# Mutational analysis of a nanobody designed against FliS

The target was the flagellar protein FliS from Lachnospiraceae.

Target sequence, possibly a single domain: MSMVENQEKTMASNDRQDKLLMETCIKHLIQYAATIKISRGAQGDESIGRLRKIIGEMEAYWNLSDRKGRVEQFDKTLRRAVQTGRTNGVSEEQKIAAVNGLYRYASEMISAQGAEAADRIKEVQSVIRELADGWGMDKE

Starting nanobody, numbered sequentially rather than by an antibody scheme: QLQLVESGGGLVQAGGSLRLSCTASGSTFAMGWFRQGPGKEREFVAVILWDDSSKYYVDSVKGRFTISRDNAKNTLYLQMNSLKSEDTAVYYCAAARTISNFLDYWGKGTRVTVSS

A model of the two together, with the target as the first chain:
């Protein structure tokens, strides 16, 4: 296998792995949003709005949509949670995966430059702080 | 405040190898490498998270670069193999002290020049 063929194989695999990481991250952010909707009601709406916005931005940046959008899935999941009063939990492994995805996305935004990228870094940082507080992850 | 000092940069021929180091003044949740080539914008290179198994790379360096760290020495490494002229850049170390502080600390950089 030539070095060029190996690099192409690695790039294709890693690109697929990056998209899988983003998909996993978004899935767990949606579950978190549903959880705070139930537990906080209207007092959670600002945090839910931030999550919804960043999910849409991540989906667009990584070109994840192939049928239904992740924002549509977000809205559907929240409606179902309100109707049933129930959500799926998020395991410790899933919490780590969500934070890893946000870190990966923020690293891309640092590279993208510009005022829009700077704003997205602030948004990601705000979401990471929200998750760390809500999940008790920022312990020393 | 967390301080980061990069070292290990220099002149190397294409196809060669170089190992960068970054020493932090304290423990970190996450550390990473970024680079800025001549006339180019800064780009992500690699990041390593708190469990040391969570490593992510930009596609252009996968298979050639390896990020690692030694938590006992608070030191981050970047092993760069099969270097290409497009890897020429100032390499910056960045760190997050806690999970909620995303890469808020940056070093001054170390220069890598890859010649043909």
């Amino acid at each position: 296998m030539s070095m060029v063929e190996n690099q192409e194989k690695t790039m294709a695999s890693n690109d697929r792995q990056d998209k899988l990481l983003m998909e996993t991250c978004i899935k767990h952010l949606i579950q978190y949003a549903a959880t705070i909707k139930i537990s906080r009601g209207a007092q959670g709406d600002e945090s839910i709005g931030r999550l919804r916005k960043i999910i849409g931005e991540m989906e667009a940046y990584w070109n994840l949509s192939d049928r239904k959008g992740r924002v549509e899935q977000f809205d559907k999941t929240l409606r179902r949670a309100v109707q049933t009063g129930r959500t799926n939990g998020v395991s410790e492994e899933q919490k780590i995966a969500a934070v890893n995805g946000l870190y990966r996305y923020a690293s891309e935004m640092i590279s993208a430059q510009g005022a829009e990228a700077a704003d997205r870094i602030k948004e990601v940082q705000s979401v990471i702080r929200e998750l760390a507080d809500g999940w008790g992850m920022d312990k020393e | 405040q967390l301080q980061l000092v990069e070292s290990g940069g220099g002149l190397v021929q294409a196809g060669g190898s170089l190992r960068l180091s970054c020493t932090a003044s304290g423990s970190t949740f996450a550390m990473g490498w970024f680079r800025q080539g001549p006339g180019k914008e800064r780009e992500f290179v690699a990041v390593i998270l708190w469990d040391d198994s969570s490593k992510y790379y930009v596609d252009s360096v996968k298979g050639r670069f390896t990020i690692s760290r030694d938590n006992a020495k608070n030191t981050l490494y970047l092993q760069m193999n099969s270097l290409k002229s497009e890897d020429t850049a100032v390499y910056y170390c960045a760190a997050a002290r806690t999970i909620s502080n995303f890469l808020d600390y940056w070093g001054k950089g170390t220069r890598v020049t890859v010649s043909s």

However plausible they appear, all structures and binding effects described here were computed, not measured.

(1) The first mutant, carrying p.Ala96Val and p.Arg97His, was predicted to bind more weakly than the starting nanobody. The mutations added a branched side chain and removed most of a positive charge. Neither protein could be placed reliably on FliS, so no contacts explained the difference, and the starting design remained the current lead.

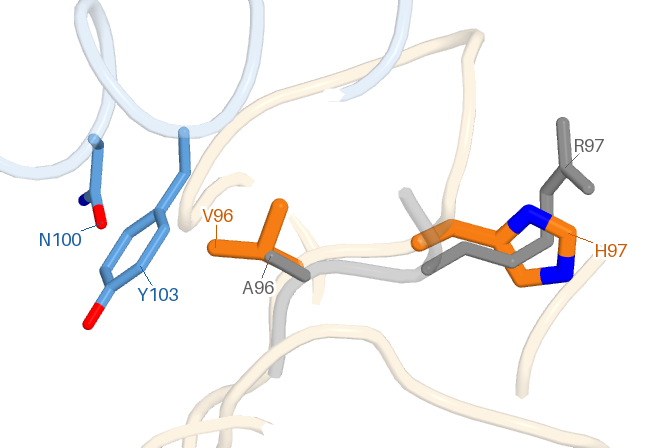
Mutations p.Ala96Val and p.Arg97His, with the old binder laid onto the new pose, old side chains in gray, new ones in orange and target Asn100 and Tyr103 in blue. In every panel, a dashed line is a polar contact in that particular model; the text counts only contacts that most of the models share.

(2) Combining p.Arg97Tyr with p.Phe102Tyr was expected to reduce affinity. One tyrosine replaced a flexible cation, and the other added a hydroxyl to a nonpolar ring. The binding mode remained undefined, offering no structural explanation, and both mutations were dropped.

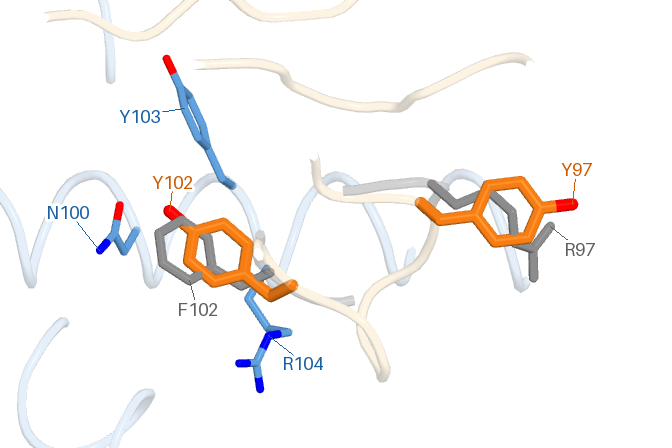
Mutations p.Arg97Tyr and p.Phe102Tyr near target Asn100, Tyr103 and Arg104, with the old binder superimposed on the new pose.

(3) Together, p.Leu49Phe and p.Asn101Gly were predicted to strengthen binding, and this mutant became the current lead. A well-defined complex emerged, in which binder Phe49 lay against target Asn100 and Tyr103, while binder Gly101 only grazed that tyrosine. The ring may have supplied a broader packing surface, and glycine may have given the loop room to settle, but their contributions could not be separated.

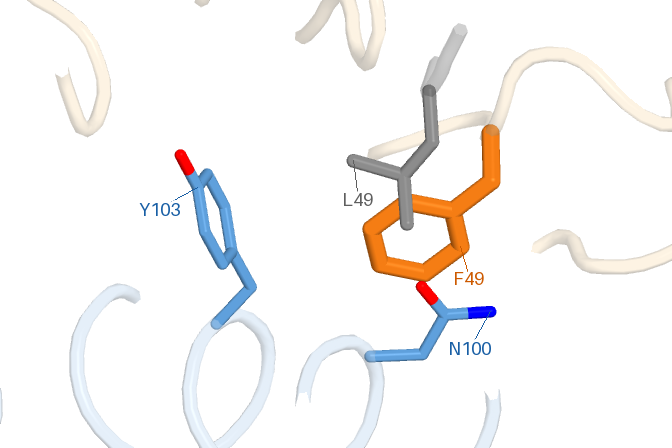
Mutation p.Leu49Phe beside target Asn100 and Tyr103.

(4) The pair p.Ile99Leu and p.Ser100Asp was expected to reduce affinity sharply. In the current lead, binder Ile99 rested against target Val99 and Met137, and made backbone hydrogen bonds to target Tyr103 and Asp138. Binder Ser100 contacted target Arg129 and hydrogen-bonded to target Asp138. The mutant lost its defined orientation and was discarded. Moving the side-chain branch may have spoiled the hydrophobic fit, while the new carboxylate may have repelled target Asp138.

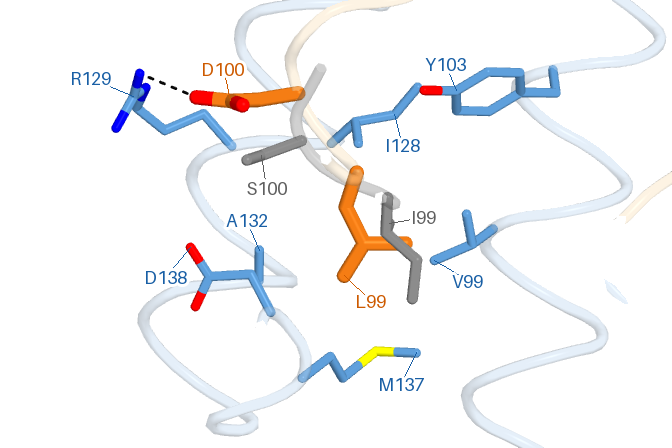
Mutations p.Ile99Leu and p.Ser100Asp among target Val99, Tyr103, Arg129, Met137 and Asp138.

(5) With p.Ser53Asp and p.Phe102Ser, binding was predicted to weaken greatly, and neither was kept. Binder Ser53 had made no persistent contact, whereas binder Phe102 had nestled among target Tyr103, Ala106, Ile110 and Gln125. No dependable complex emerged for the mutant. Loss of the ring was the likelier cause, since a small polar serine cannot cover such a largely nonpolar patch.

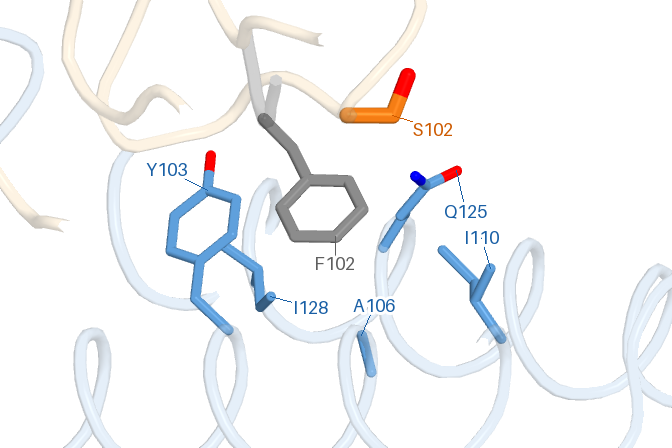
Mutation p.Phe102Ser with target Tyr103, Ala106, Ile110, Gln125 and Ile128.

(6) Introducing p.Phe49Ala with p.Ile99Leu was expected to reduce affinity severely, so the current lead stood. Alanine removed the ring that had met target Asn100 and Tyr103, leucine reshaped the side chain facing target Val99 and Met137, and the nanobody's placement became uncertain. Leucine at binder position 99 had now accompanied two large setbacks, although its partner mutation could have accounted for either.

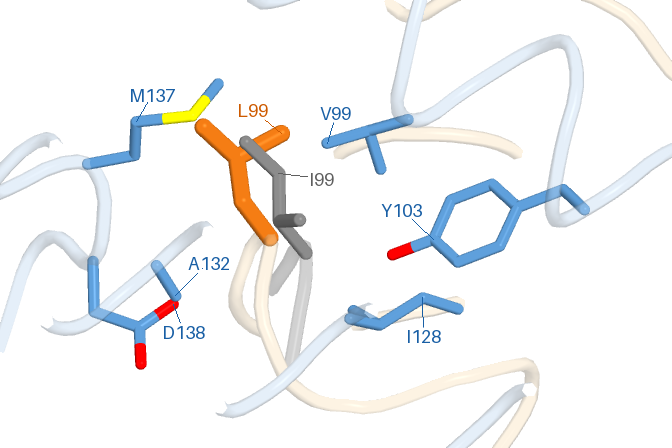
Mutation p.Ile99Leu surrounded by target Val99, Tyr103, Ala132, Met137 and Asp138.

(7) Mutations p.Phe29Tyr and p.Ile99Val were jointly expected to enhance affinity, and both entered the current lead. Binder Tyr29 preserved the ring's contacts with target Val99 and Tyr103 and added a hydrogen bond to target Asn100. Binder Val99 retained the interactions of isoleucine and also met target Ala132, although binder Trp50 lost contact with target Ile96. The gain may have come from the new hydroxyl, from a compact side chain that kept isoleucine's β-branching, or from both.

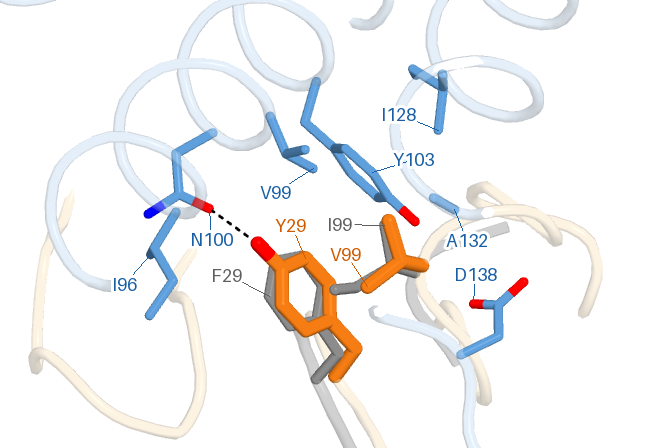
Mutations p.Phe29Tyr and p.Ile99Val with target Val99, Asn100, Tyr103, Ala132 and Asp138.

(8) A mutant bearing p.Asp51Leu and p.Ser100Asp was predicted to bind more weakly and was set aside. It did gain contacts: binder Leu51 reached target Ile96, binder Asp100 formed a salt bridge with target Arg129 and touched target Ile128, and packing grew around target Ser107 and Ile110. However, the serine's hydrogen bonding to target Asp138 disappeared, and binder Tyr29 disengaged from target Val99, Asn100 and Tyr103. The new interactions apparently did not compensate for those displaced.

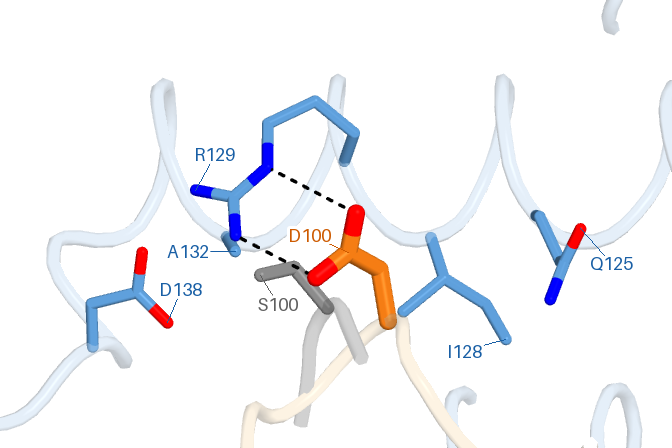
Mutation p.Ser100Asp near target Ile128, Arg129 and Asp138.

(9) When p.Thr98Tyr was paired with p.Phe102Gln, a large reduction in affinity was expected. Binder Thr98 and Phe102 had both made backbone hydrogen bonds to target Tyr103, and the phenyl ring had occupied the patch lined by that tyrosine and target Ala106, Ile110, Gln125 and Ile128. The mutant had no reliable binding mode and was rejected. Polar glutamine probably replaced the ring poorly, as serine seemed to, though the bulk of binder Tyr98 may also have disturbed the loop.

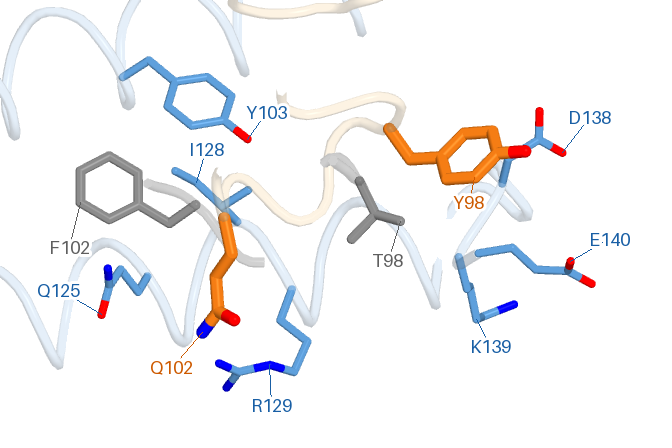
Mutations p.Thr98Tyr and p.Phe102Gln with target Tyr103, Gln125, Ile128 and Asp138.

(10) The combination of p.Lys55Thr and p.Arg97Asn was predicted to weaken binding, leaving the current lead unchanged. Binder residue 55 only brushed target Gln17 in either form, and binder residue 97 had no lasting partner. Elsewhere, binder Glu43 gained contact with target Ser111, while binder Phe102 parted from target Ile110. That loss may have mattered, but contacts at the mutated sites did not explain the result.

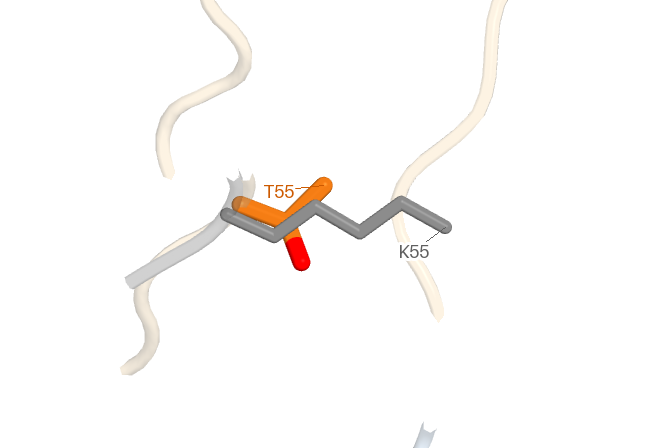
Mutation p.Lys55Thr, with no target residue near enough to be drawn.

(11) Mutations p.Tyr29Leu and p.Ser100Tyr were predicted to weaken binding markedly and were not retained. Leucine lacked both the ring that had lain against target Val99 and Tyr103 and the hydroxyl available to target Asn100. Tyrosine placed a bulky group where serine had fitted beside target Arg129 and Asp138. Either change might explain why the complex could no longer be modelled with confidence.

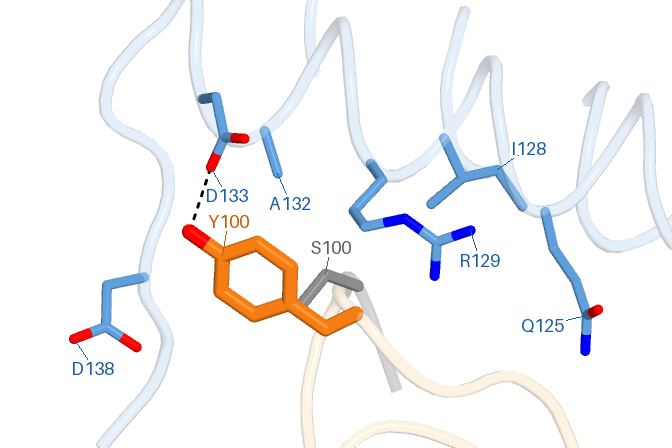
Mutation p.Ser100Tyr near target Arg129, Ala132, Asp133 and Asp138.

(12) Pairing p.Tyr29Leu with p.Ser100Leu was expected to reduce affinity greatly, and the current lead was kept. The orientation on FliS was again unresolved. A leucine side chain could not reproduce the serine's hydrogen bonding to target Asp138, but because this mutant shared p.Tyr29Leu with the preceding one, neither isolated the effect of binder position 100.

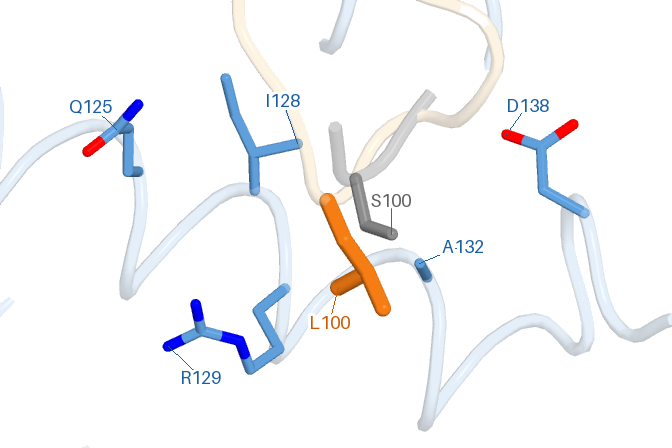
Mutation p.Ser100Leu beside target Ile128, Arg129, Ala132 and Asp138.

(13) For p.Asp52Glu with p.Ser100Asn, the prediction was much weaker binding, and both were abandoned. Binder residue 52 made no sustained contact before or after. Binder Asn100 touched target Ala132 but gave up the serine's interactions with target Arg129 and Asp138. Backbone hydrogen bonds from binder Thr98 to target Tyr103 and from binder Val99 to target Asp138 also vanished, although binder Gly101 gained one to target Tyr103. Even a modestly larger polar residue thus seemed to unsettle the surrounding loop.

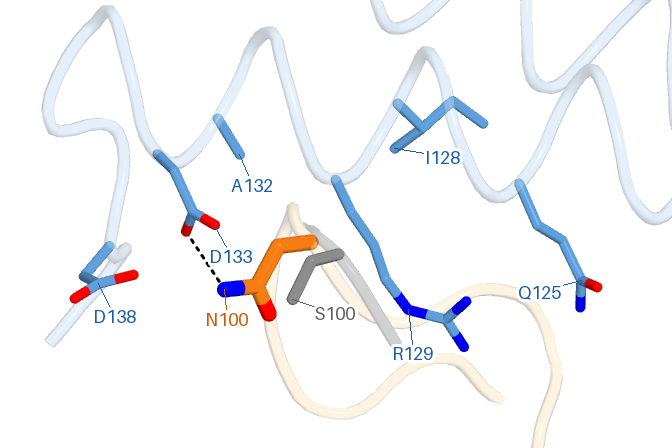
Mutation p.Ser100Asn among target Gln125, Arg129, Ala132 and Asp138.

(14) The reversion p.Phe49Leu, accompanied by p.Thr98Ser, was expected to reduce affinity, so neither was carried forward. Binder Leu49 still met target Asn100 and Tyr103, and binder Ser98 kept the backbone bond to that tyrosine. However, target Asn100 now hydrogen-bonded to binder Ser54 instead of binder Tyr29, and binder Phe34 and Phe44 lost their respective contacts with target Ser107 and Arg104. The cost therefore appeared to arise from rearrangement across the wider interface.

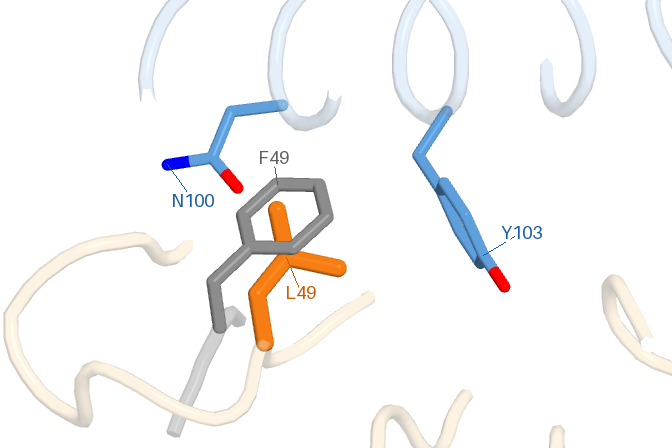
Mutation p.Phe49Leu next to target Asn100 and Tyr103.

(15) Together, p.Trp50Arg and p.Lys55Ala were predicted to strengthen binding, and the mutant became the current lead. Neither tryptophan nor arginine at binder position 50 engaged FliS consistently, and binder Ala55, like the lysine, only skimmed target Gln17. Binder Thr98 gained contact with target Asp138, while binder Lys62 lost contact with target Asn14. These indirect shifts did not clearly account for the improvement.

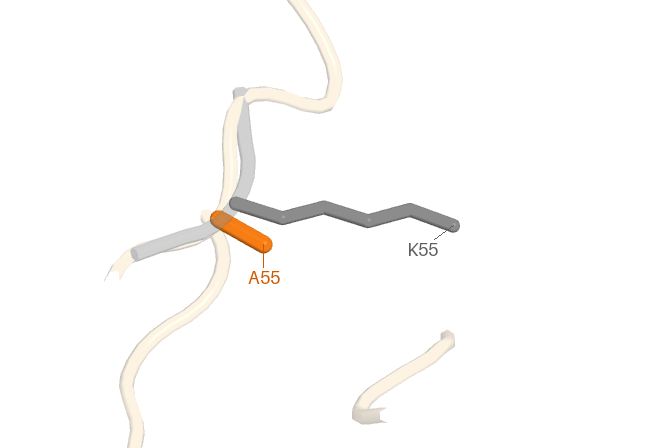
Mutation p.Lys55Ala, with no target residue within drawing distance.

The best design overall carried p.Phe29Tyr, p.Leu49Phe, p.Trp50Arg, p.Lys55Ala, p.Ile99Val and p.Asn101Gly. It had a confidently modelled interface and was predicted to bind far more strongly than the starting nanobody.

Its sequence was: QLQLVESGGGLVQAGGSLRLSCTASGSTYAMGWFRQGPGKEREFVAVIFRDDSSAYYVDSVKGRFTISRDNAKNTLYLQMNSLKSEDTAVYYCAAARTVSGFLDYWGKGTRVTVSS

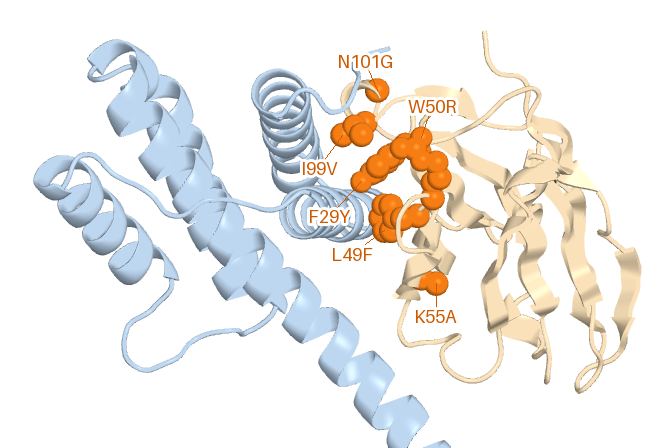
The whole final complex, with FliS in pale blue, the nanobody in pale orange and side chains that differ from the start as orange spheres.

Overall, the predictions favored a binder that surrounded target Tyr103 with aromatic side chains and backbone hydrogen bonds. The preferred binder residues were tyrosine at 29, which also hydrogen-bonded to target Asn100, phenylalanine at 49, and phenylalanine at 102, facing target Ala106 and Ile110. The loop preceding binder Phe102 fared best with compact residues: threonine at 98, β-branched valine at 99, serine at 100 for hydrogen bonding to target Asp138, and glycine at 101. Packing by binder Phe34, Phe44 and Tyr56, and salt bridges from binder Lys62 to target Asp15 and Asp18, extended the interface but were not probed by mutation.

Because all mutations came in pairs, these single-position preferences remained inferences. With that reservation, the predictions argued against removing the rings at binder positions 29, 49 and 102, placing leucine at 99, or putting a larger or charged residue at 100, even one that offered a new salt bridge.